# Side-chain swaps in a minibinder for p53 and DNA damage-regulated protein 1

The target is p53 and DNA damage-regulated protein 1 from Entelegynae spiders, possibly just one domain of it. The site is a pair of strands joined by a short turn, together with the helices on either side.

Target sequence: MAQDPKACLNYLSKLEEVAQDILIDKEQIINYSRRSNALREAKRALQEDLRKDAPNSKTWMCFGNMFIKCPKTKALAIVEKDQALIEEEINTLRNNLKPKVDNMRNLEGKPESKFNLKPLSKDEVNAMKKILYTV

Starting binder, 67 residues: SPRKLFEGIWQLPNGEKGFLASDFVAEVLLNSPDADDADLEVFVAIPDAPSMEEQLRQLEAWERSQQ

Co-folded model of the target and the binder:
């Protein structure tokens, strides 16, 4: 059977779709990880401040262009919950990423992924050279 | 002028700190049944502020105007 161009295009389209989905998930993991690190530092700063300051002291929390002043104890509790949710999202993304990577690896290993051009024999290579490099 | 202490942590000249939060945090603070509205102070920087440093300068100026 000759190689089917439509099957080749379908394979390449599917491979690109899976690869892009993987890259989106990896980028999201990186973004969540940066945010988790920032929340970890905020938690440490709030915990240290609470050891030194009055229990009802306040701090600013920033979201986009909005700033909300609240008690440090409330801010710490919310930061801890936000960090836990982000870590859960990271774990979910990593767990979902494994089967996507396996799917892509399987697609790359399928016969459709290699339009089966047999390696040219020595005689065929020599014939091709004669055609390409002579008059 | 305000300065950055760490990624997502800023300090105003008066020693107060600002922490980056998610929209989850903002929603919890604004909609919490435990929230005392009298205890929450909200400031909104202008929408076209180019940086966190500028937003913190606006916050500092606003706080001084409340003295």
């Amino acid at each position: 059977m000759a190689q089917d161009p439509k099957a080749c295009l379908n394979y390449l389209s599917k491979l690109e779709e899976v690869a892009q989905d993987i890259l989106i998930d990896k980028e999201q993991i990186i973004n969540y990880s940066r945010r988790s690190n920032a929340l970890r530092e905020a938690k440490r700063a709030l915990q240290e401040d609470l050891r030194k300051d009055a229990p009802n002291s306040k701090t600013w929390m920033c979201f986009g262009n909005m700033f909300i002043k609240c008690p440090k104890t409330k801010a710490l509790a919310i930061v801890e919950k936000d960090q836990a949710l982000i870590e859960e999202e990271i774990n979910t993304l990593r767990n979902n990423l494994k089967p996507k990577v396996d799917n892509m690896r399987n697609l790359e290993g399928k016969p459709e992924s290699k339009f089966n051009l047999k390696p040219l024999s020595k005689d065929e290579v020599n014939a091709m050279k004669k055609i390409l490099y002579t008059v | 002028s305000p300065r950055k202490l760490f990624e997502g942590i800023w300090q105003l000249p008066n020693g107060e700190k600002g922490f980056l939060a998610s929209d989850f945090v903002a929603e919890v603070l604004l909609n919490s049944p435990d929230a005392d509205d009298a205890d929450l102070e909200v400031f909104v920087a202008i929408p076209d502020a180019p940086s966190m440093e500028e937003q913190l300068r606006q916050l500092e100026a606003w706080e001084r105007s409340q003295q």

Nothing here is measured in a lab: structures and outcomes alike come from a predictive model. Each candidate is compared with the parent sequence, the best design so far, which changes only where stated.

## Candidate 1: V25M

Problem: V25, in the binder's first helix, rests against target I78 and D82. What does a swap to methionine do?

Solution: By the model, this candidate is far more likely to bind, and it becomes the parent sequence. M25 keeps both contacts and also reaches target F63 and K81. The longer, flexible side chain probably fills space between the target's strand and helix that valine cannot span.

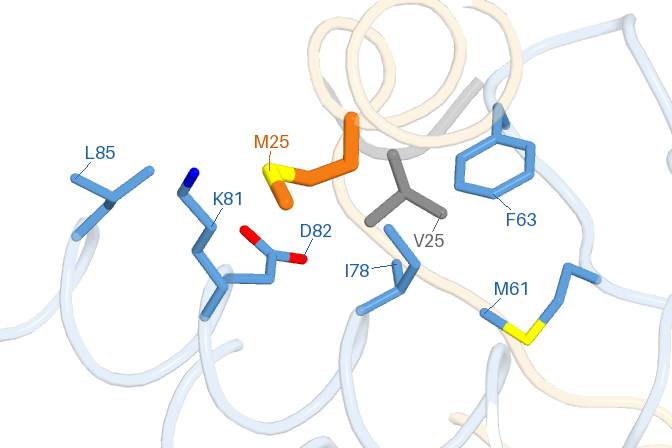
V25M, with the old side chain in gray, the new one in orange, and target residues including F63, I78, K81 and D82 in blue. In every panel, a dashed line is a polar contact in that particular model; the text counts only contacts that most of the models share.

## Candidate 2: L29I, A35G, L40I

Problem: Binder L29, in the first helix, meets target F63, I68, K74 and I78. A35, in the second, grazes target K74, and loop residue L40 touches target I68 and C70. How do two isoleucines and a glycine fare?

Solution: Binding is far less likely, according to the model, which cannot place the binder confidently. Isoleucine's branching near the backbone may fit poorly, or glycine may loosen the helix, but the effects cannot be separated.

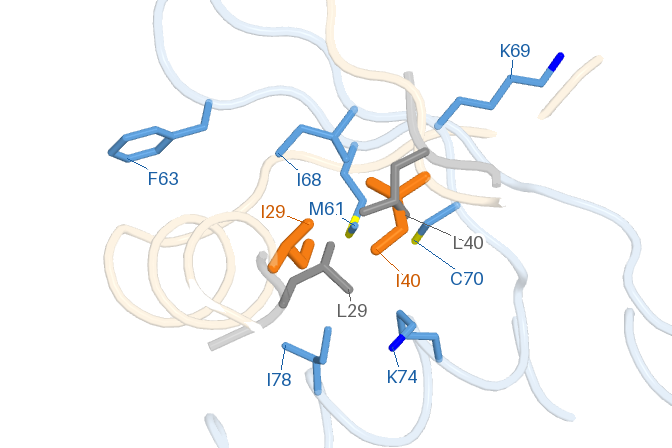
L29I and L40I near target F63, I68, C70, K74 and I78.

## Candidate 3: F6S

Problem: F6, in the binder's first strand, only brushes target E41. What happens with serine?

Solution: The model finds the candidate far less likely to bind. S6 hydrogen-bonds to target E41, but binder I9 loses target A42, and binder K17 its bond to target T59. The ring may support the binder's own fold.

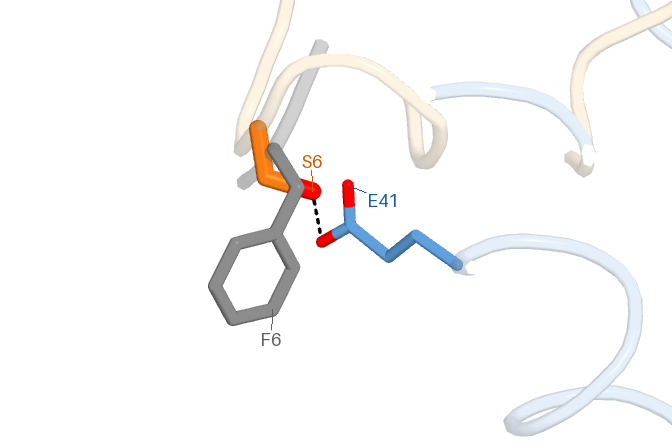
F6S beside target E41.

## Candidate 4: F19Y

Problem: F19, in the binder's third strand, nestles among target A42, A45, L46, T59 and M61, pairing its backbone with target W60 and C62. Does adding a hydroxyl matter?

Solution: The modelled chance of binding is about the same. Y19 keeps all these contacts, which suggests that the shared ring does the work.

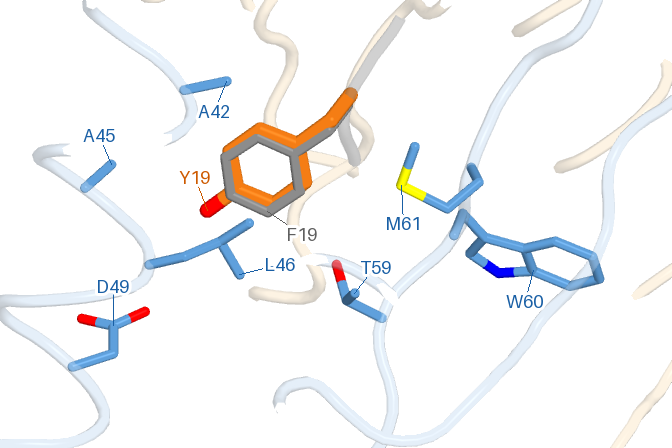
F19Y among target A42, A45, L46, T59 and M61.

## Candidate 5: I9N, P47Q, L56W

Problem: Binder I9, in the second strand, touches target E41 and A42. Loop residue P47 skims target N65, and L56, in the third helix, leans on target F67. What do these swaps do together?

Solution: The candidate is about as likely to bind as its parent, by the model. N9 keeps only target A42, Q47 remains marginal, and W56 adds target W60. These positions seem tolerant, though opposing effects could cancel.

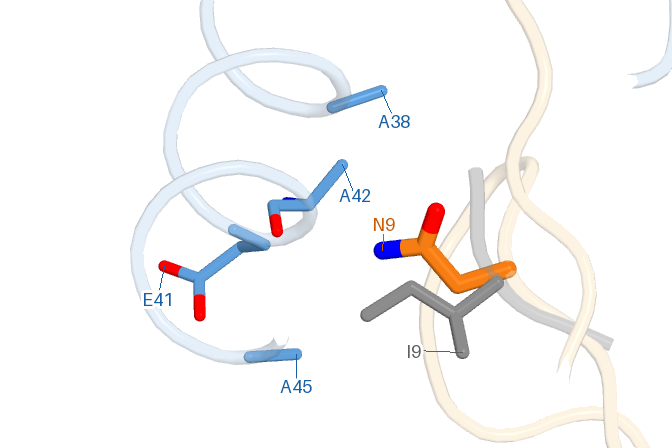
I9N near target A38, E41, A42 and A45.

## Candidate 6: L59M

Problem: L59, in the binder's third helix, lies against target W60 and F67. How does methionine compare?

Solution: It leaves the design far less likely to bind in the model. M59 touches both rings, while binder W10 loses them. That loss also occurs in candidate 5, so the contacts do not explain the result.

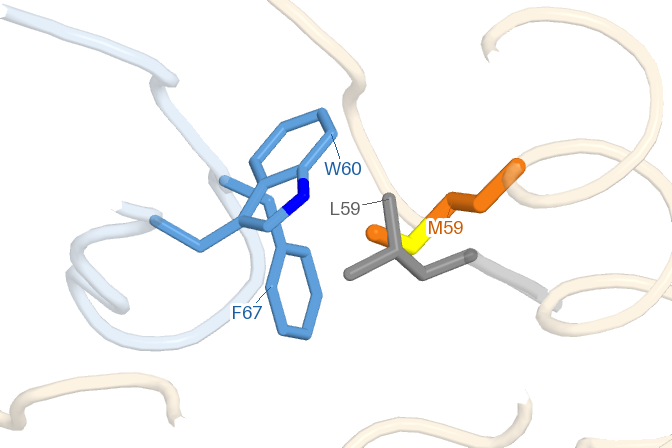
L59M against target W60 and F67.

## Candidate 7: E41I

Problem: The binder's own E41, in its fourth strand, lies against target K69 and pairs with its backbone. What follows from isoleucine?

Solution: The predicted likelihood of binding falls steeply. I41 keeps both interactions, though binder F19 loses target M61. Glutamate's negative charge may suit the neighboring lysine in a way that a nonpolar group cannot.

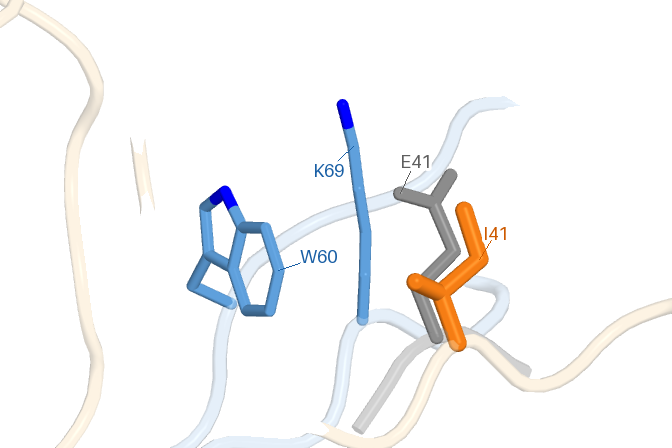
Binder E41I beside target W60 and K69.

## Candidate 8: F19D

Problem: Binder F19 sits between target helix residues A42, A45 and L46 and strand residues T59 and M61. What does aspartate do there?

Solution: The model rates binding far less likely and finds no reliable arrangement for the pair. Replacing the ring probably leaves a gap and buries a charge in largely nonpolar surroundings.

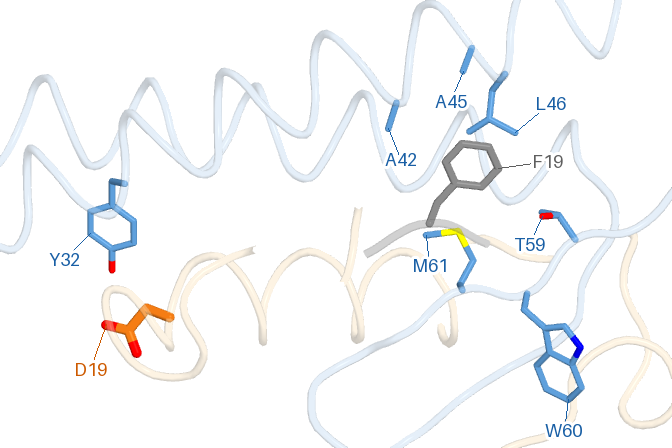
F19D, with the variant overlaid on the parent's pose, near target A42, A45, L46 and M61.

## Candidate 9: I9L

Problem: Binder I9 contacts E41 and A42 on a target helix. What changes with its isomer, leucine?

Solution: By the model, the chance of binding hardly moves. L9 has no consistent target contact, while binder F6 picks up target A42 and A45. The isoleucine's contacts appear replaceable.

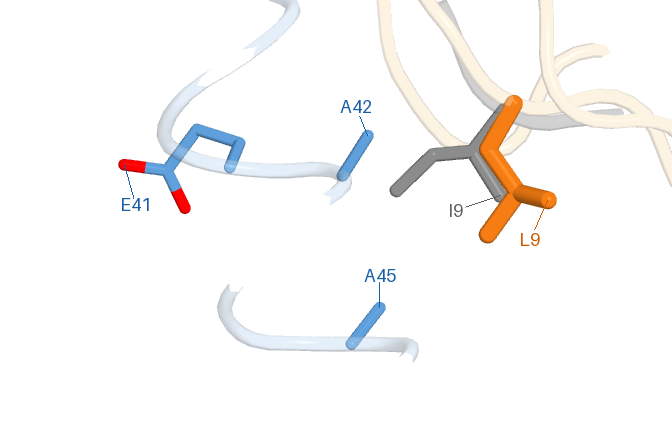
I9L with target E41, A42 and A45.

## Candidate 10: L20Q, E41Y, L59V

Problem: In the binder, third-strand L20 touches target C62, E41 pairs with target K69, and L59 meets target W60 and F67. How does this combination fare?

Solution: It is far less likely to bind, the model predicts. Q20 still touches target C62, but Y41 loses the backbone pairing and V59 loses target F67. Lost charge and shorter reach may both contribute, though no swap is isolated.

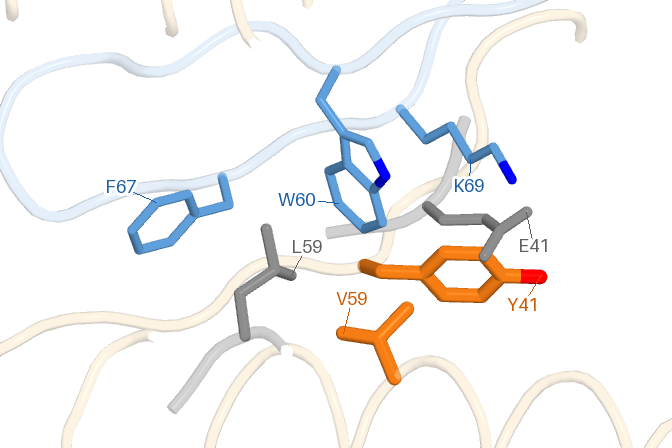
Binder E41Y and L59V with target W60, F67 and K69.

## Candidate 11: D23K

Problem: D23, in the binder's first helix, hydrogen-bonds to the backbone of target G64 in the turn. What does reversing its charge do?

Solution: Binding becomes less likely in the model. K23 rests on target F63, and the hydrogen bond is gone. Aspartate can accept a bond from a backbone amide and lysine's side chain cannot, which may explain the decline.

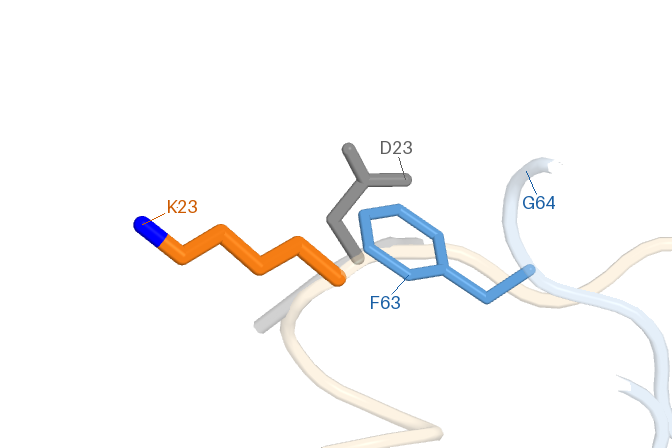
D23K beside target F63 and G64.

## Candidate 12: Q55Y, L59E, W62Y

Problem: Along the binder's third helix, Q55 touches target F67, W62 touches target W60, and L59 touches both. What comes of changing all three?

Solution: The model judges this candidate far less likely to bind. None of the new residues holds a stable target contact. Glutamate facing two aromatic rings is a plausible cause, but the tyrosines may share responsibility.

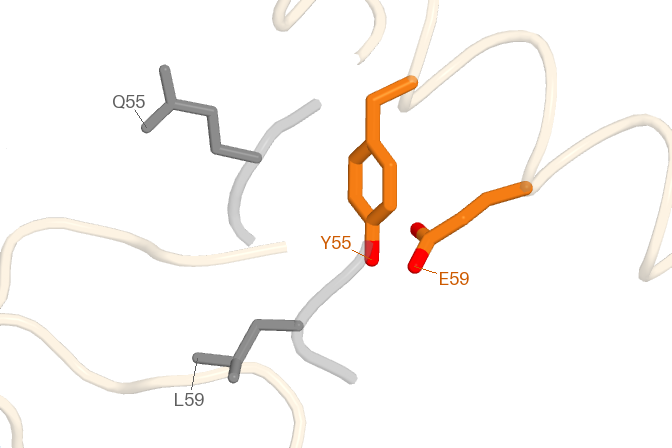
Q55Y and L59E, with the old binder overlaid on the new pose and no target residue near enough to draw.

## Candidate 13: A45Y

Problem: Binder A45, in a loop, hydrogen-bonds through its backbone to target N65. What is the effect of tyrosine?

Solution: By the model, binding is much less likely. Y45 keeps those bonds and adds target F67, but binder E7 and I9 lose their contacts with target A38, E41 and A42. The bulky ring may shift how the whole binder sits.

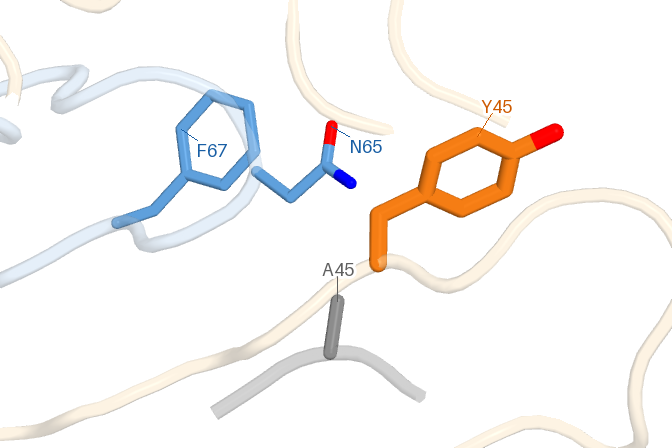
Binder A45Y near target N65 and F67.

## Candidate 14: G8M, G18H, F19L

Problem: Binder loop residue G8 has no regular target partner. On the third strand, G18 grazes target T59 and W60, and F19 fills the pocket by target L46 and M61. What do these swaps bring?

Solution: The candidate is far less likely to bind, by the model, and its placement is uncertain. Leucine may underfill the pocket, or replacing the glycines may strain the fold.

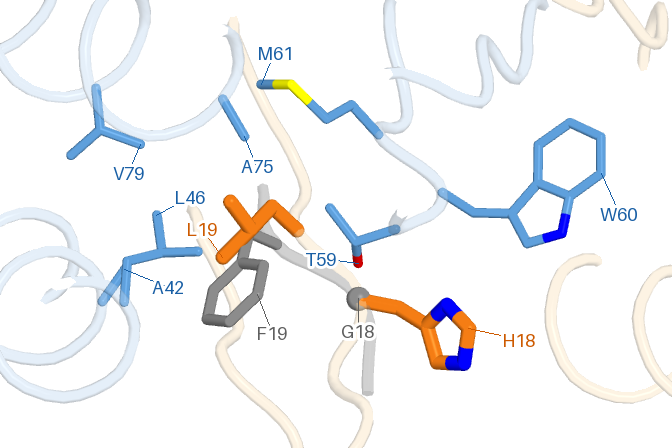
F19L and G18H near target A42, L46, T59, W60 and M61.

## Candidate 15: F43I

Problem: F43, in the binder's fourth strand, touches target W60 and F67 and pairs with the latter's backbone. How does isoleucine perform?

Solution: The modelled chance of binding drops sharply. I43 keeps the backbone pairing and target W60, but neither it nor binder L56 packs against target F67. A broad, flat ring probably holds this cluster together better.

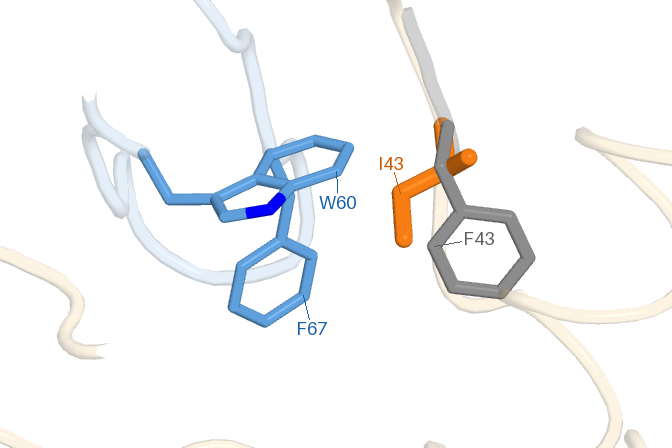
F43I with target W60 and F67.

## Candidate 16: A26Y

Problem: A26, in the binder's first helix, sits against target F63. What happens with a much larger side chain?

Solution: The model makes this candidate far less likely to bind. Y26 adds target M66, while binder F19 loses target M61. The ring may crowd a spot suited to a methyl group.

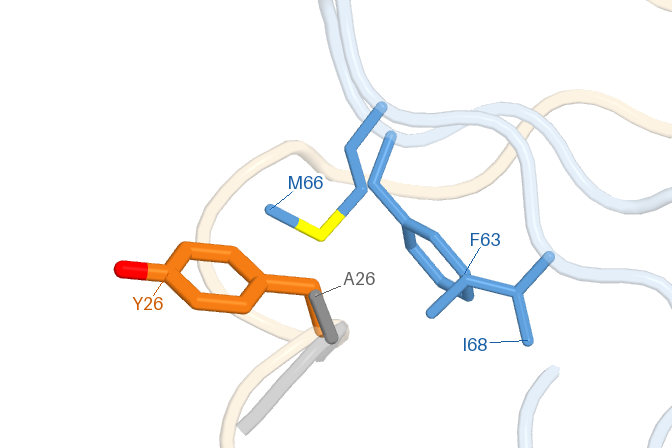
A26Y near target F63, M66 and I68.

## Candidate 17: M52I

Problem: M52, in the binder's third helix, touches target C62 and F67. Does a shorter, branched residue make a difference?

Solution: Binding stays about equally likely in the model. I52 keeps target F67 and gives up C62, so that contact seems dispensable here.

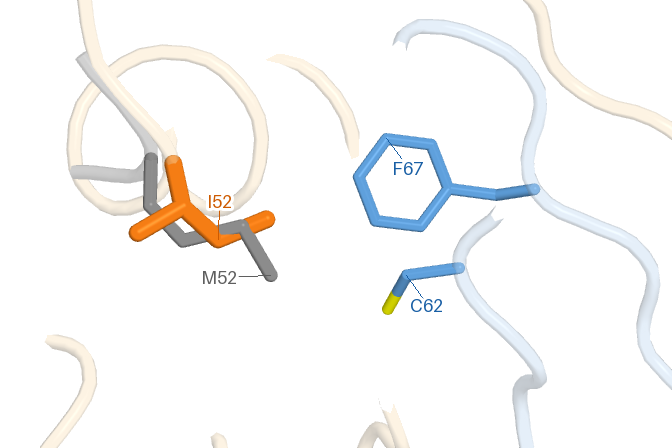
M52I with target C62 and F67.

## Candidate 18: I9E, G18V, F24Y

Problem: Binder I9 meets target E41 and A42, G18 brushes target T59 and W60, and first-helix F24 rests on target L85. What results from swapping them together?

Solution: The candidate is more likely to bind, by the model, and all three swaps pass into the parent sequence. E9 only skims target A45, V18 packs against target W60 and F67, and Y24 hydrogen-bonds to target D82. The added nonpolar surface and the hydroxyl may both help, but neither is tested alone.

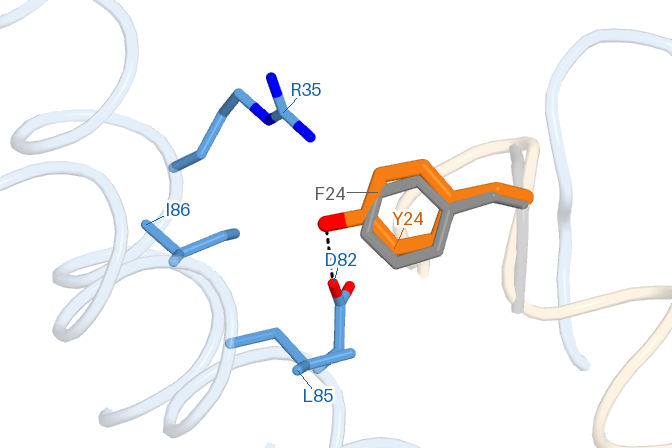
F24Y with target R35, D82, L85 and I86.

## Candidate 19: K17H, F19L, I46T

Problem: On the binder's third strand, K17 forms a salt bridge with target D49, and F19 touches target A42, A45, L46, T59 and M61. Binder loop residue I46 has no lasting target contact. How does this set fare?

Solution: Binding is predicted to be far less likely. H17 and L19 keep their backbone bonds, but the salt bridge disappears and L19 packs only against target L46. T46 just grazes target N65. The emptier pocket and the lost charge pair are both plausible causes.

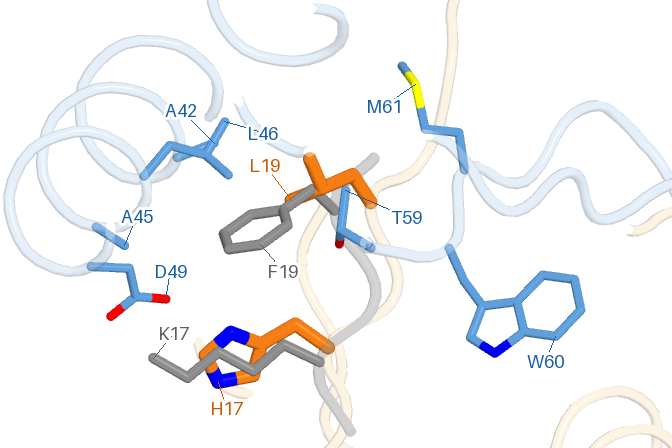
F19L and K17H near target A42, A45, L46, D49 and M61.

## The resulting design

Candidate 18 is the best overall. It carries I9E, G18V, F24Y and V25M and is, by the model, far more likely to bind than the starting binder.

Final sequence: SPRKLFEGEWQLPNGEKVFLASDYMAEVLLNSPDADDADLEVFVAIPDAPSMEEQLRQLEAWERSQQ

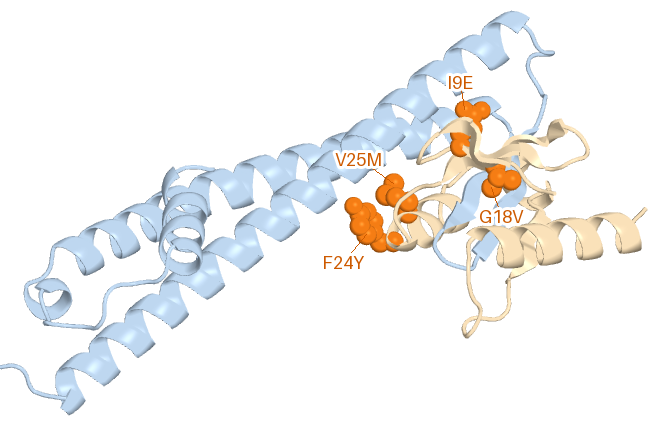
The whole final complex, with the target pale blue, the binder pale orange, and side chains that differ from the start as orange spheres.

## What this target wants from a binder

The predictions favor a binder that pairs backbones with both target strands: binder 17, 19 and 21 with target W60 and C62, and binder 41, 43 and 45 with target K69, F67 and the turn's N65.

Around that frame, they favor three largely nonpolar patches. The pocket by target L46 and M61 takes phenylalanine or tyrosine at binder 19. The surface around target F63 and I78 suits a long methionine at binder 25, a small residue at 26 and possibly leucine at 29. Target W60 and F67 suit phenylalanine at binder 43, leucine at 59 and perhaps valine at 18.

Among the binder's polar groups, the model prefers aspartate at 23 and glutamate at 41, while lysine at 17 and tyrosine at 24 have support only from combined swaps. Binder positions 9 and 52 allow some variation.

The predictions argue against aspartate at binder 19, bulky rings at 26 or 45, and removing the ring at 6. They also caution against trusting a swap because it looks conservative or adds a contact.